Side-chain choices for a minibinder against a GCN5-like acetyltransferase

A loop tryptophan, with a phenylalanine and a tyrosine nearby, marks this site on a GCN5-like N-acetyltransferase from Paenibacillus. Facing it is a helical minibinder of 69 residues. Every structure and binding change here is computed, not measured.

Target sequence: MAAANIAARSLVIQRAASEHIALLQELYVEAARWRAARGIRLWDEHAFTDAYMKRFMQEREVFIALAGGDGIGCFAIQWSDTAIWRELDNEESSYLHRLVVSRKYSGMRLGYRLLERAEEYVKSEGKRFFRLDCMAENKGLNQYYTKAGFAFVRTATGEGWSANLYEKKARINTQHYFNLGAS

Starting binder: SVSFDEYLSDEVMKAIYDAALEGSEALLAALRRAIDALTDVSEEEKERLFRQFGREFRISWWRQQGGFQ

Predicted structure:
Amino acid sequence: MAAANIAARSLVIQRAASEHIALLQELYVEAARWRAARGIRLWDEHAFTDAYMKRFMQEREVFIALAGGDGIGCFAIQWSDTAIWRELDNEESSYLHRLVVSRKYSGMRLGYRLLERAEEYVKSEGKRFFRLDCMAENKGLNQYYTKAGFAFVRTATGEGWSANLYEKKARINTQHYFNLGAS
Amino acid sequence: SVSFDEYLSDEVMKAIYDAALEGSEALLAALRRAIDALTDVSEEEKERLFRQFGREFRISWWRQQGGFQ
């Protein structure tokens, strides 16, 4: 009943507020547990404390997807990410973090709908690049973002981690010299 | 190697991550206190656990700060 109703109802994607902290916390914990059950130790559920969630929301623009009070998914946008992007970080870029879709609603392509909404948002904010990263060894996520139209930029590494960096142009690319050789 | 769950309660792990919000030094100080409070563990084993868990908490904390999915 609930899953069929989501297919028949408008999914509301909106800016998260303090009353959504518990729903976001549940989404993050669910995602951490699901990965851990599959042998993927990306997030530790114990890190998603009340204090962490409050600071996370203060430092980022967090969106939540809702259907009749159910938290369906979420994402966060940052306007800088020097820790991962280092010298490539710039003021024309936007960074997607914490793209999560509830396992209760898997198989409904909600991830792509959230990505679309995030792209619309960063475009409306005048950003040239829509960027994200995922763990380099996570083949499924790397393929997912490639299929979603993101271009690989490079691999970034640090102690105990390796991430593939991706970007998508939110504005028209001004490189048009390819046409000069065709005539 | 041993997991956090064998030595540290959920409440203690949450406290260590809350300390991490103030930085790596605070994280390690909270971990040191948790390890020192363990009973029936030799001082040599406490030092080994501190080194192992210190690295693992820092890596885990970094992953929480990164954008990965």
């Amino acid at each position: 009943m609930a899953a069929a109703n989501i297919a028949a109802r408008s999914l509301v994607i909106q800016r998260a507020a303090s009353e959504h902290i518990a729903l976001l916390q549940e989404l993050y914990v669910e995602a951490a547990r699901w990965r851990a059950a599959r042998g993927i130790r990306l997030w530790d559920e114990h890190a998603f404390t009340d204090a962490y969630m409050k600071r996370f929301m203060q430092e980022r623009e967090v969106f939540i997807a809702l259907a009749g009070g159910d938290g369906i998914g979420c994402f966060a946008i940052q306007w800088s990410d020097t820790a991962i992007w280092r010298e490539l970080d710039n003021e024309e870029s936007s960074y997607l973090h914490r793209l999560v879709v509830s396992r209760k609603y898997s198989g409904m392509r909600l991830g792509y709908r959230l990505l679309e909404r995030a792209e619309e948002y960063v475009k409306s904010e005048g950003k040239r690049f829509f960027r994200l990263d995922c763990m380099a060894e996570n083949k499924g996520l790397n393929q997912y973002y490639t299929k979603a139209g993101f271009a690989f930029v490079r691999t970034a590494t640090g102690e105990g981690w390796s991430a593939n960096l991706y970007e998508k142009k939110a504005r028209i690319n001004t490189q048009h010299y390819f046409n000069l050789g065709a005539s | 190697s041993v997991s956090f769950d064998e030595y540290l309660s959920d409440e203690v792990m949450k406290a260590i991550y809350d300390a991490a919000l103030e930085g790596s030094e605070a994280l390690l100080a909270a971990l040191r206190r948790a390890i020192d409070a363990l009973t029936d563990v030799s001082e040599e084993e406490k030092e080994r656990l501190f080194r192992q868990f210190g690295r693992e908490f820092r890596i885990s904390w970094w992953r929480q700060q990164g954008g990965f999915q």

Each mutant is compared with the template, meaning the best design so far. Substitutions are always in the binder.

1. Q: Could Tyr17Lys with Gln64His give the binder a tighter hold? A: No, a far looser hold is predicted. In the template, Tyr17 hydrogen-bonds to target Asp44, and Gln64 nestles against target Trp43, Ala47 and Phe48. The mutant cannot be placed reliably, and either substitution could be responsible.

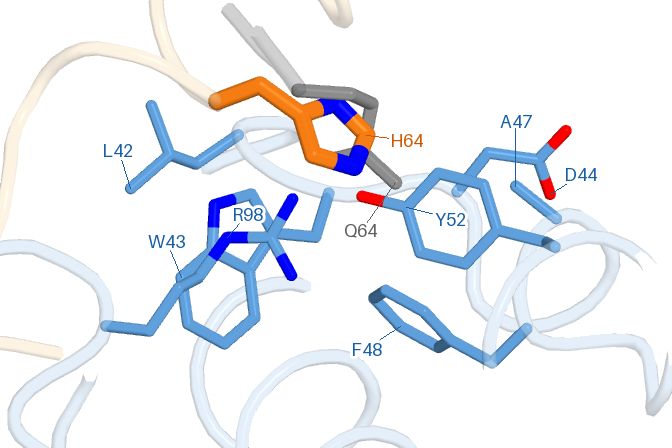
Gln64His near target Trp43 and Phe48, with the old side chain gray, the new one orange and target residues blue. Dashes in these pictures mark polar contacts in a single prediction; the description keeps to bonds found in a majority of the models.

2. Q: If we make Asp10Ser, do we lose affinity? A: No, we gain predicted affinity. Serine keeps the hydrogen bond to target His46 while shedding bulk and charge, so a small hydroxyl appears sufficient here. This mutant becomes the template.

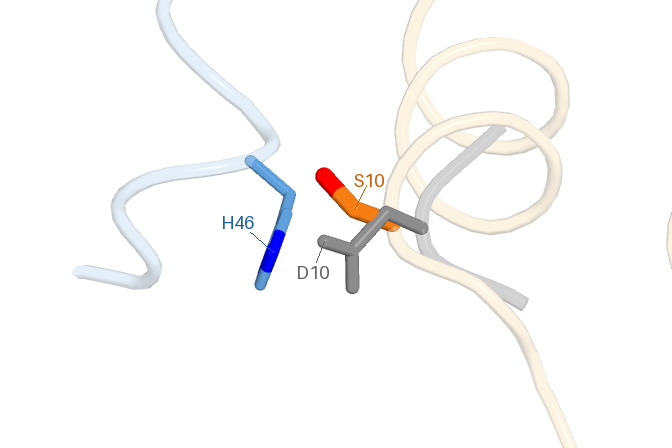
Asp10Ser beside target His46.

3. Q: Might the Phe4Arg, Gly66Leu mutant be expected to bind more poorly? A: No; it should bind better. Both old residues only graze the target. Arginine now forms a salt bridge with target Asp44, and leucine covers nonpolar surface on target Ile84 and Trp161. Either could explain the gain, and both are carried forward.

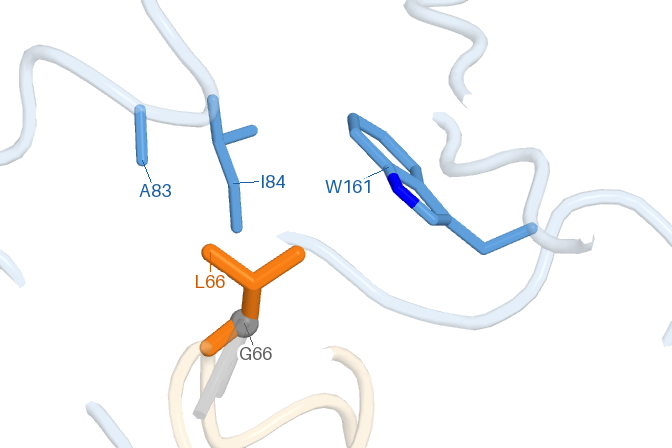
Gly66Leu with target Ala83, Ile84 and Trp161.

4. Q: Could Met13Ala with Gln69Lys tighten the hold? A: No, the modelled hold is much looser. The template's Met13 rests on target His46, and its Gln69 hydrogen-bonds to the backbone of target Leu99. No dependable pose emerges for the mutant, so its contacts are unknown.

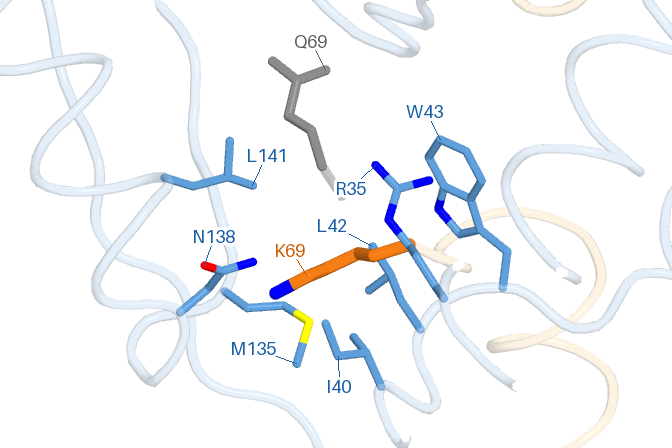
Gln69Lys laid onto the template's pose, near target Arg35, Leu42 and Met135.

5. Q: If we make Gln64Met and Phe68Leu, do we lose affinity? A: No, computed affinity rises. Methionine gives up a hydrogen bond to the target's Asp44 backbone but keeps Trp43, Ala47, Phe48 and Tyr52 as neighbours, a plausible home for a nonpolar chain. Leucine stays against target Leu42, Ile84 and Trp161. Both join the template, with their separate effects unknown.

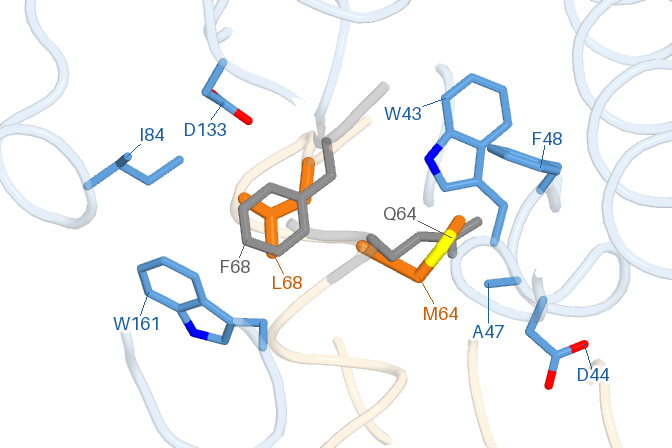
Gln64Met and Phe68Leu among target Trp43, Phe48, Ile84 and Trp161.

6. Q: Could Leu21Val with Gln69Ala give a tighter hold? A: No, a looser one is expected. Valine retains leucine's contacts, whereas alanine loses glutamine's hydrogen bonds to target Tyr145 and the backbones of target Arg98, Leu99 and Asp133. That makes position 69 the likelier cause.

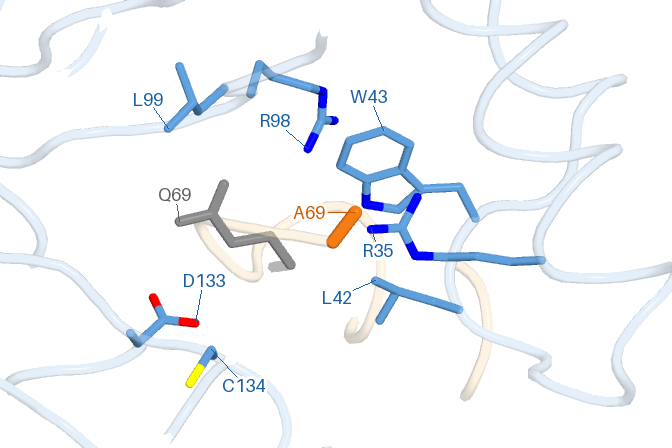
Gln69Ala near target Arg35, Arg98, Leu99 and Asp133.

7. Q: Might the Lys14Asn, Leu21Glu mutant bind more poorly? A: No; predicted binding is similar. Asparagine exchanges packing against target His46 and Thr49 for a hydrogen bond to the His46 backbone. Glutamate leaves target Tyr52 but forms a salt bridge with target Arg55. These trades may cancel, and the template stands.

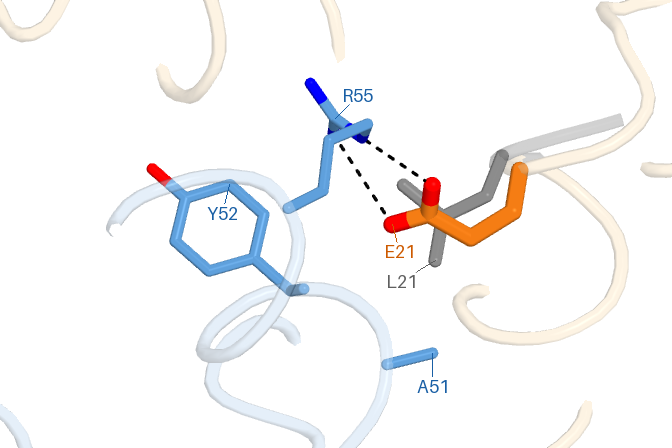
Leu21Glu with target Ala51, Tyr52 and Arg55.

8. Q: Could Asp18Gln with Met64Asp strengthen the hold? A: No, it is predicted to loosen greatly. Position 18 loses its hydrogen bond to target Thr49, the new Asp64 hardly reaches the target, and the binder shifts. A carboxylate is probably costly to bury in the aromatic pocket that methionine fills.

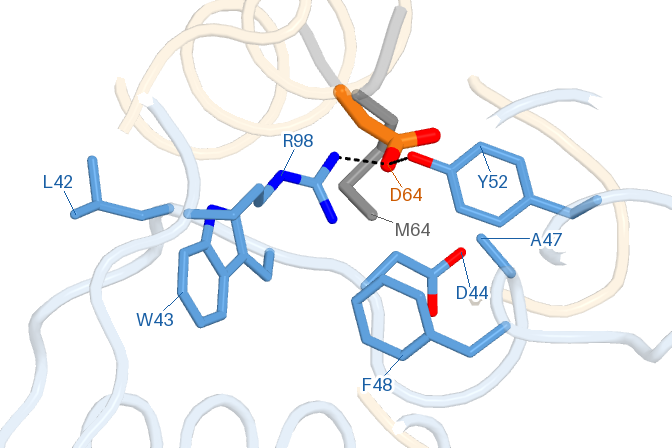
Met64Asp near target Trp43, Phe48 and Tyr52.

9. Q: If we make Tyr17Lys and Arg63Trp, do we lose affinity? A: Yes, computed affinity falls steeply. The substitutions remove a ring lying against target Asp44, His46 and Ala47, and an arginine that hydrogen-bonds to the target backbone at Arg41 and Gly160. Both Tyr17Lys mutants lack a reliable pose, which casts suspicion on that substitution without isolating it.

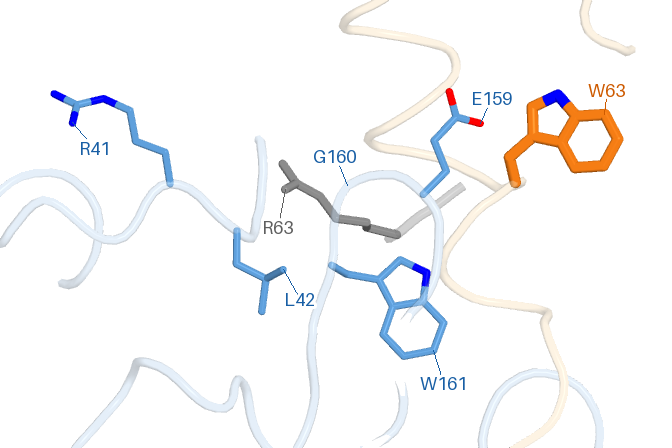
Arg63Trp laid onto the template's pose, near target Arg41, Gly160 and Trp161.

10. Q: Might the Arg4Pro, Lys14Arg mutant be expected to bind more poorly? A: No; binding should be similar. Arg14 touches target His46 and Thr49 as lysine does. Proline forfeits the salt bridge to target Asp44, suggesting that this bridge is dispensable. Neither substitution is kept.

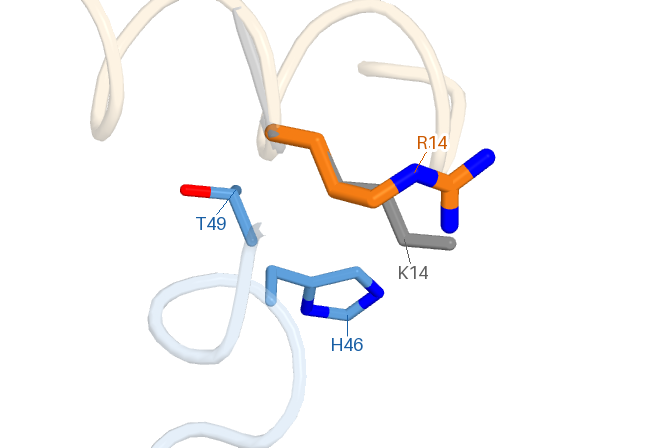
Lys14Arg beside target His46 and Thr49.

11. Q: Could Leu21Arg with Gln69Leu give a tighter hold? A: No, the computed hold is looser. Arginine brings positive charge close to target Arg55. Leu69 touches target Leu99 but cannot make glutamine's side-chain hydrogen bonds. Repulsion and lost bonding may both contribute.

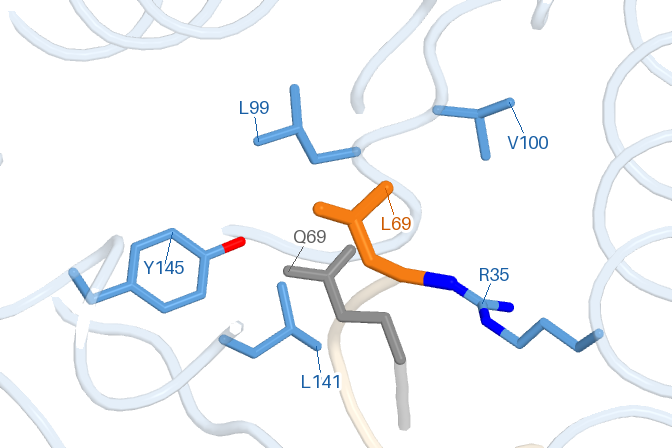
Gln69Leu near target Leu99 and Tyr145, with the template laid onto the new pose.

12. Q: If we make Met64Asn and Leu68Ser, do we lose affinity? A: No, predicted affinity is kept. Both positions lose their nonpolar packing, but Asn64 hydrogen-bonds to the backbone of target Asp44, and the Ser68 backbone pairs with that of target Asp133. New salt bridges, binder Glu22 to target Arg55 and binder Arg55 to target Glu159, may also compensate. The template stays.

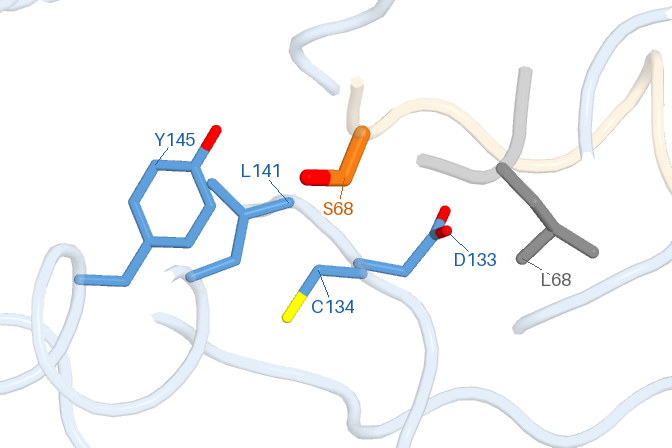
Leu68Ser near target Asp133 and Cys134, with the template laid onto the new pose.

13. Q: Might Leu68His alone be expected to weaken binding? A: No; binding should be similar. Leucine's packing against target Leu42, Ile84, Met135 and Trp161 again gives way to a backbone hydrogen bond with target Asp133. The binder's tail seems able to settle in more than one way. Leucine remains in the template.

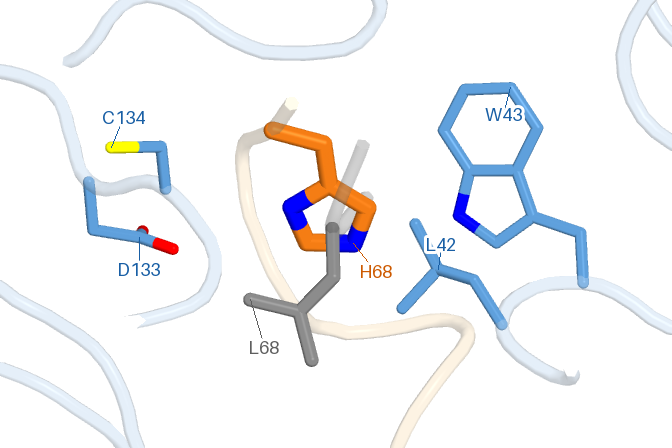
Leu68His near target Leu42 and Asp133, with the template laid onto the new pose.

14. Q: Could Trp62Thr with Gln65Val tighten the hold? A: Yes, a tighter hold is predicted. Position 62 still only brushes target Trp161, and position 65 keeps its backbone hydrogen bond to target Arg60. Binder Ile59 regains contact with target Gly160, but the contacts offer little explanation. Both substitutions enter the template.

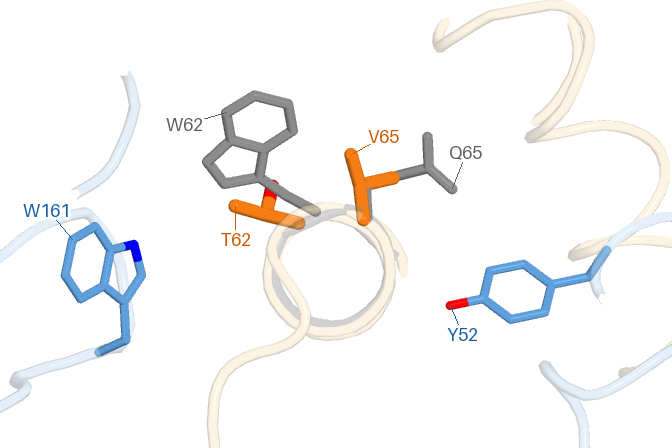
Gln65Val and Trp62Thr with target Tyr52 and Trp161.

15. Q: If we make Thr62Leu and Leu66Trp, do we lose affinity? A: Yes, modelled affinity falls. Position 62 stays peripheral, while Trp66 meets target Ala83 and Ile84 without leucine's contact to target Trp161. Binder Gln69 trades its hydrogen bonds to target Leu99 and Tyr145 for others, so the bulky ring may be displacing the tail.

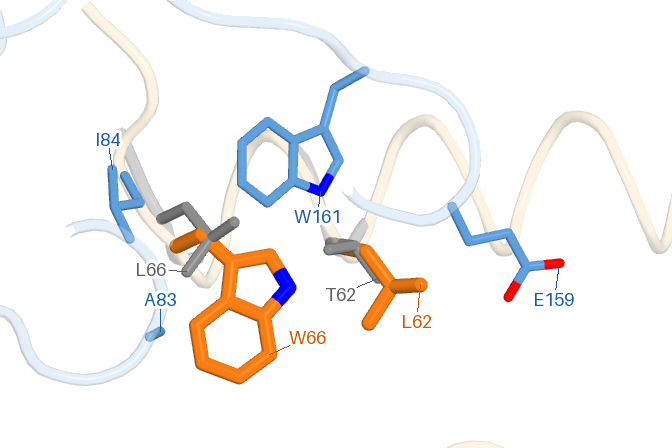
Leu66Trp and Thr62Leu with target Ala83, Ile84, Glu159 and Trp161.

16. Q: Might the Arg63His, Met64Asp mutant bind more poorly? A: Yes, poorer binding is expected. Histidine preserves arginine's hydrogen bonds to the target backbone. Aspartate stays in the pocket this time but no longer packs against target Tyr52. Buried charge is again a plausible cost.

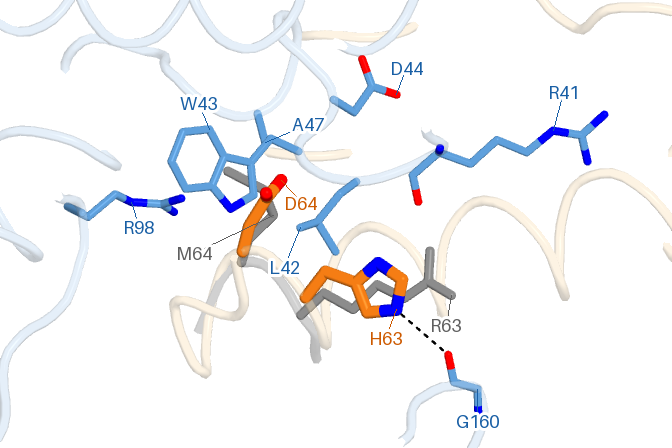
Met64Asp and Arg63His among target Arg41, Trp43, Ala47 and Gly160.

17. Q: Could Lys14Glu with Leu68Glu give a tighter hold? A: No, the predicted hold is looser. Glu14 still touches target His46 and Thr49, while Glu68 brings its negative charge near target Asp133. Since serine and histidine are tolerated at 68, repulsion is a reasonable inference, though the charge reversal at 14 may also matter.

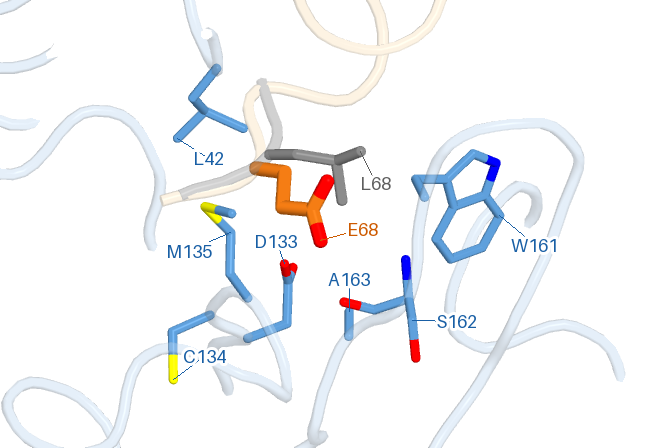
Leu68Glu near target Leu42, Asp133 and Met135.

18. Q: If we make Leu21Met, do we lose affinity? A: No, computed affinity is about the same. Methionine reproduces leucine's contacts with target Ala51, Tyr52 and Arg55, as suits a nonpolar chain of similar size. The template is unchanged.

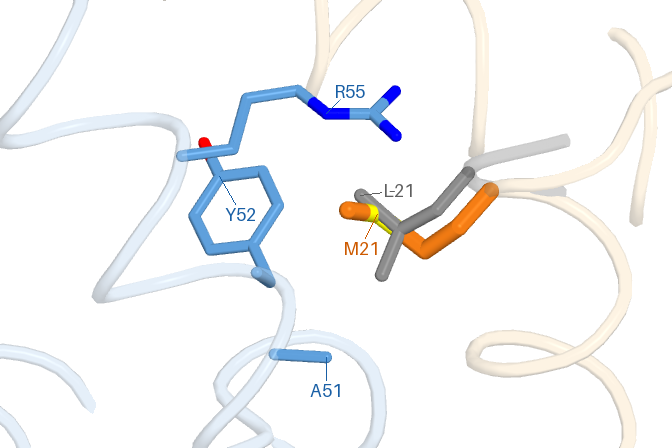
Leu21Met with target Ala51, Tyr52 and Arg55.

Mutant 14 ranks best overall, with a confidently modelled interface and far better predicted binding than the start. It carries Phe4Arg, Asp10Ser, Trp62Thr, Gln64Met, Gln65Val, Gly66Leu and Phe68Leu.

Its sequence: SVSRDEYLSSEVMKAIYDAALEGSEALLAALRRAIDALTDVSEEEKERLFRQFGREFRISWTRMVLGLQ

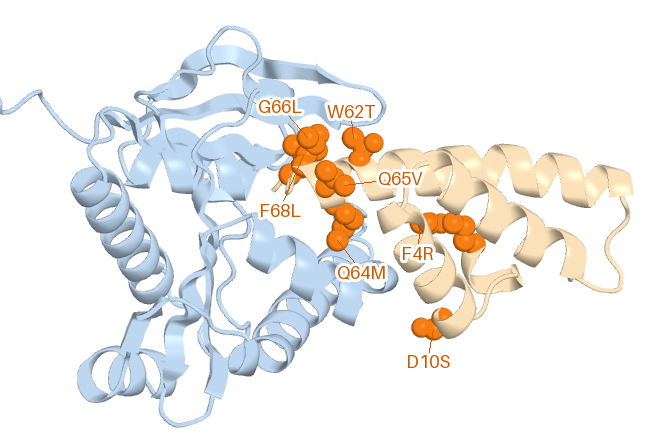
The final complex, with the target pale blue, the binder pale orange and side chains that differ from the start as orange spheres.

What does this target want from a binder? Along the binder's first helix, the predictions favor serine over aspartate at 10, facing target His46, and retaining tyrosine at 17, against target Asp44. Leucine and methionine serve equally at 21.

In the binder's third helix and tail, they favor a hydrogen-bond donor at 63, an uncharged residue such as methionine at 64 beside target Trp43, and a medium-sized nonpolar residue at 66 against target Ile84 and Trp161. Position 68 accepts leucine, histidine or serine, while 69 appears to need glutamine's hydrogen bonding.

Most substitutions come in pairs, so the cautions are inferences. The predictions disfavor designs with lysine at 17, aspartate at 64, tryptophan at 66 or a replacement for Gln69, and those that set a like charge beside target Arg55 or Asp133.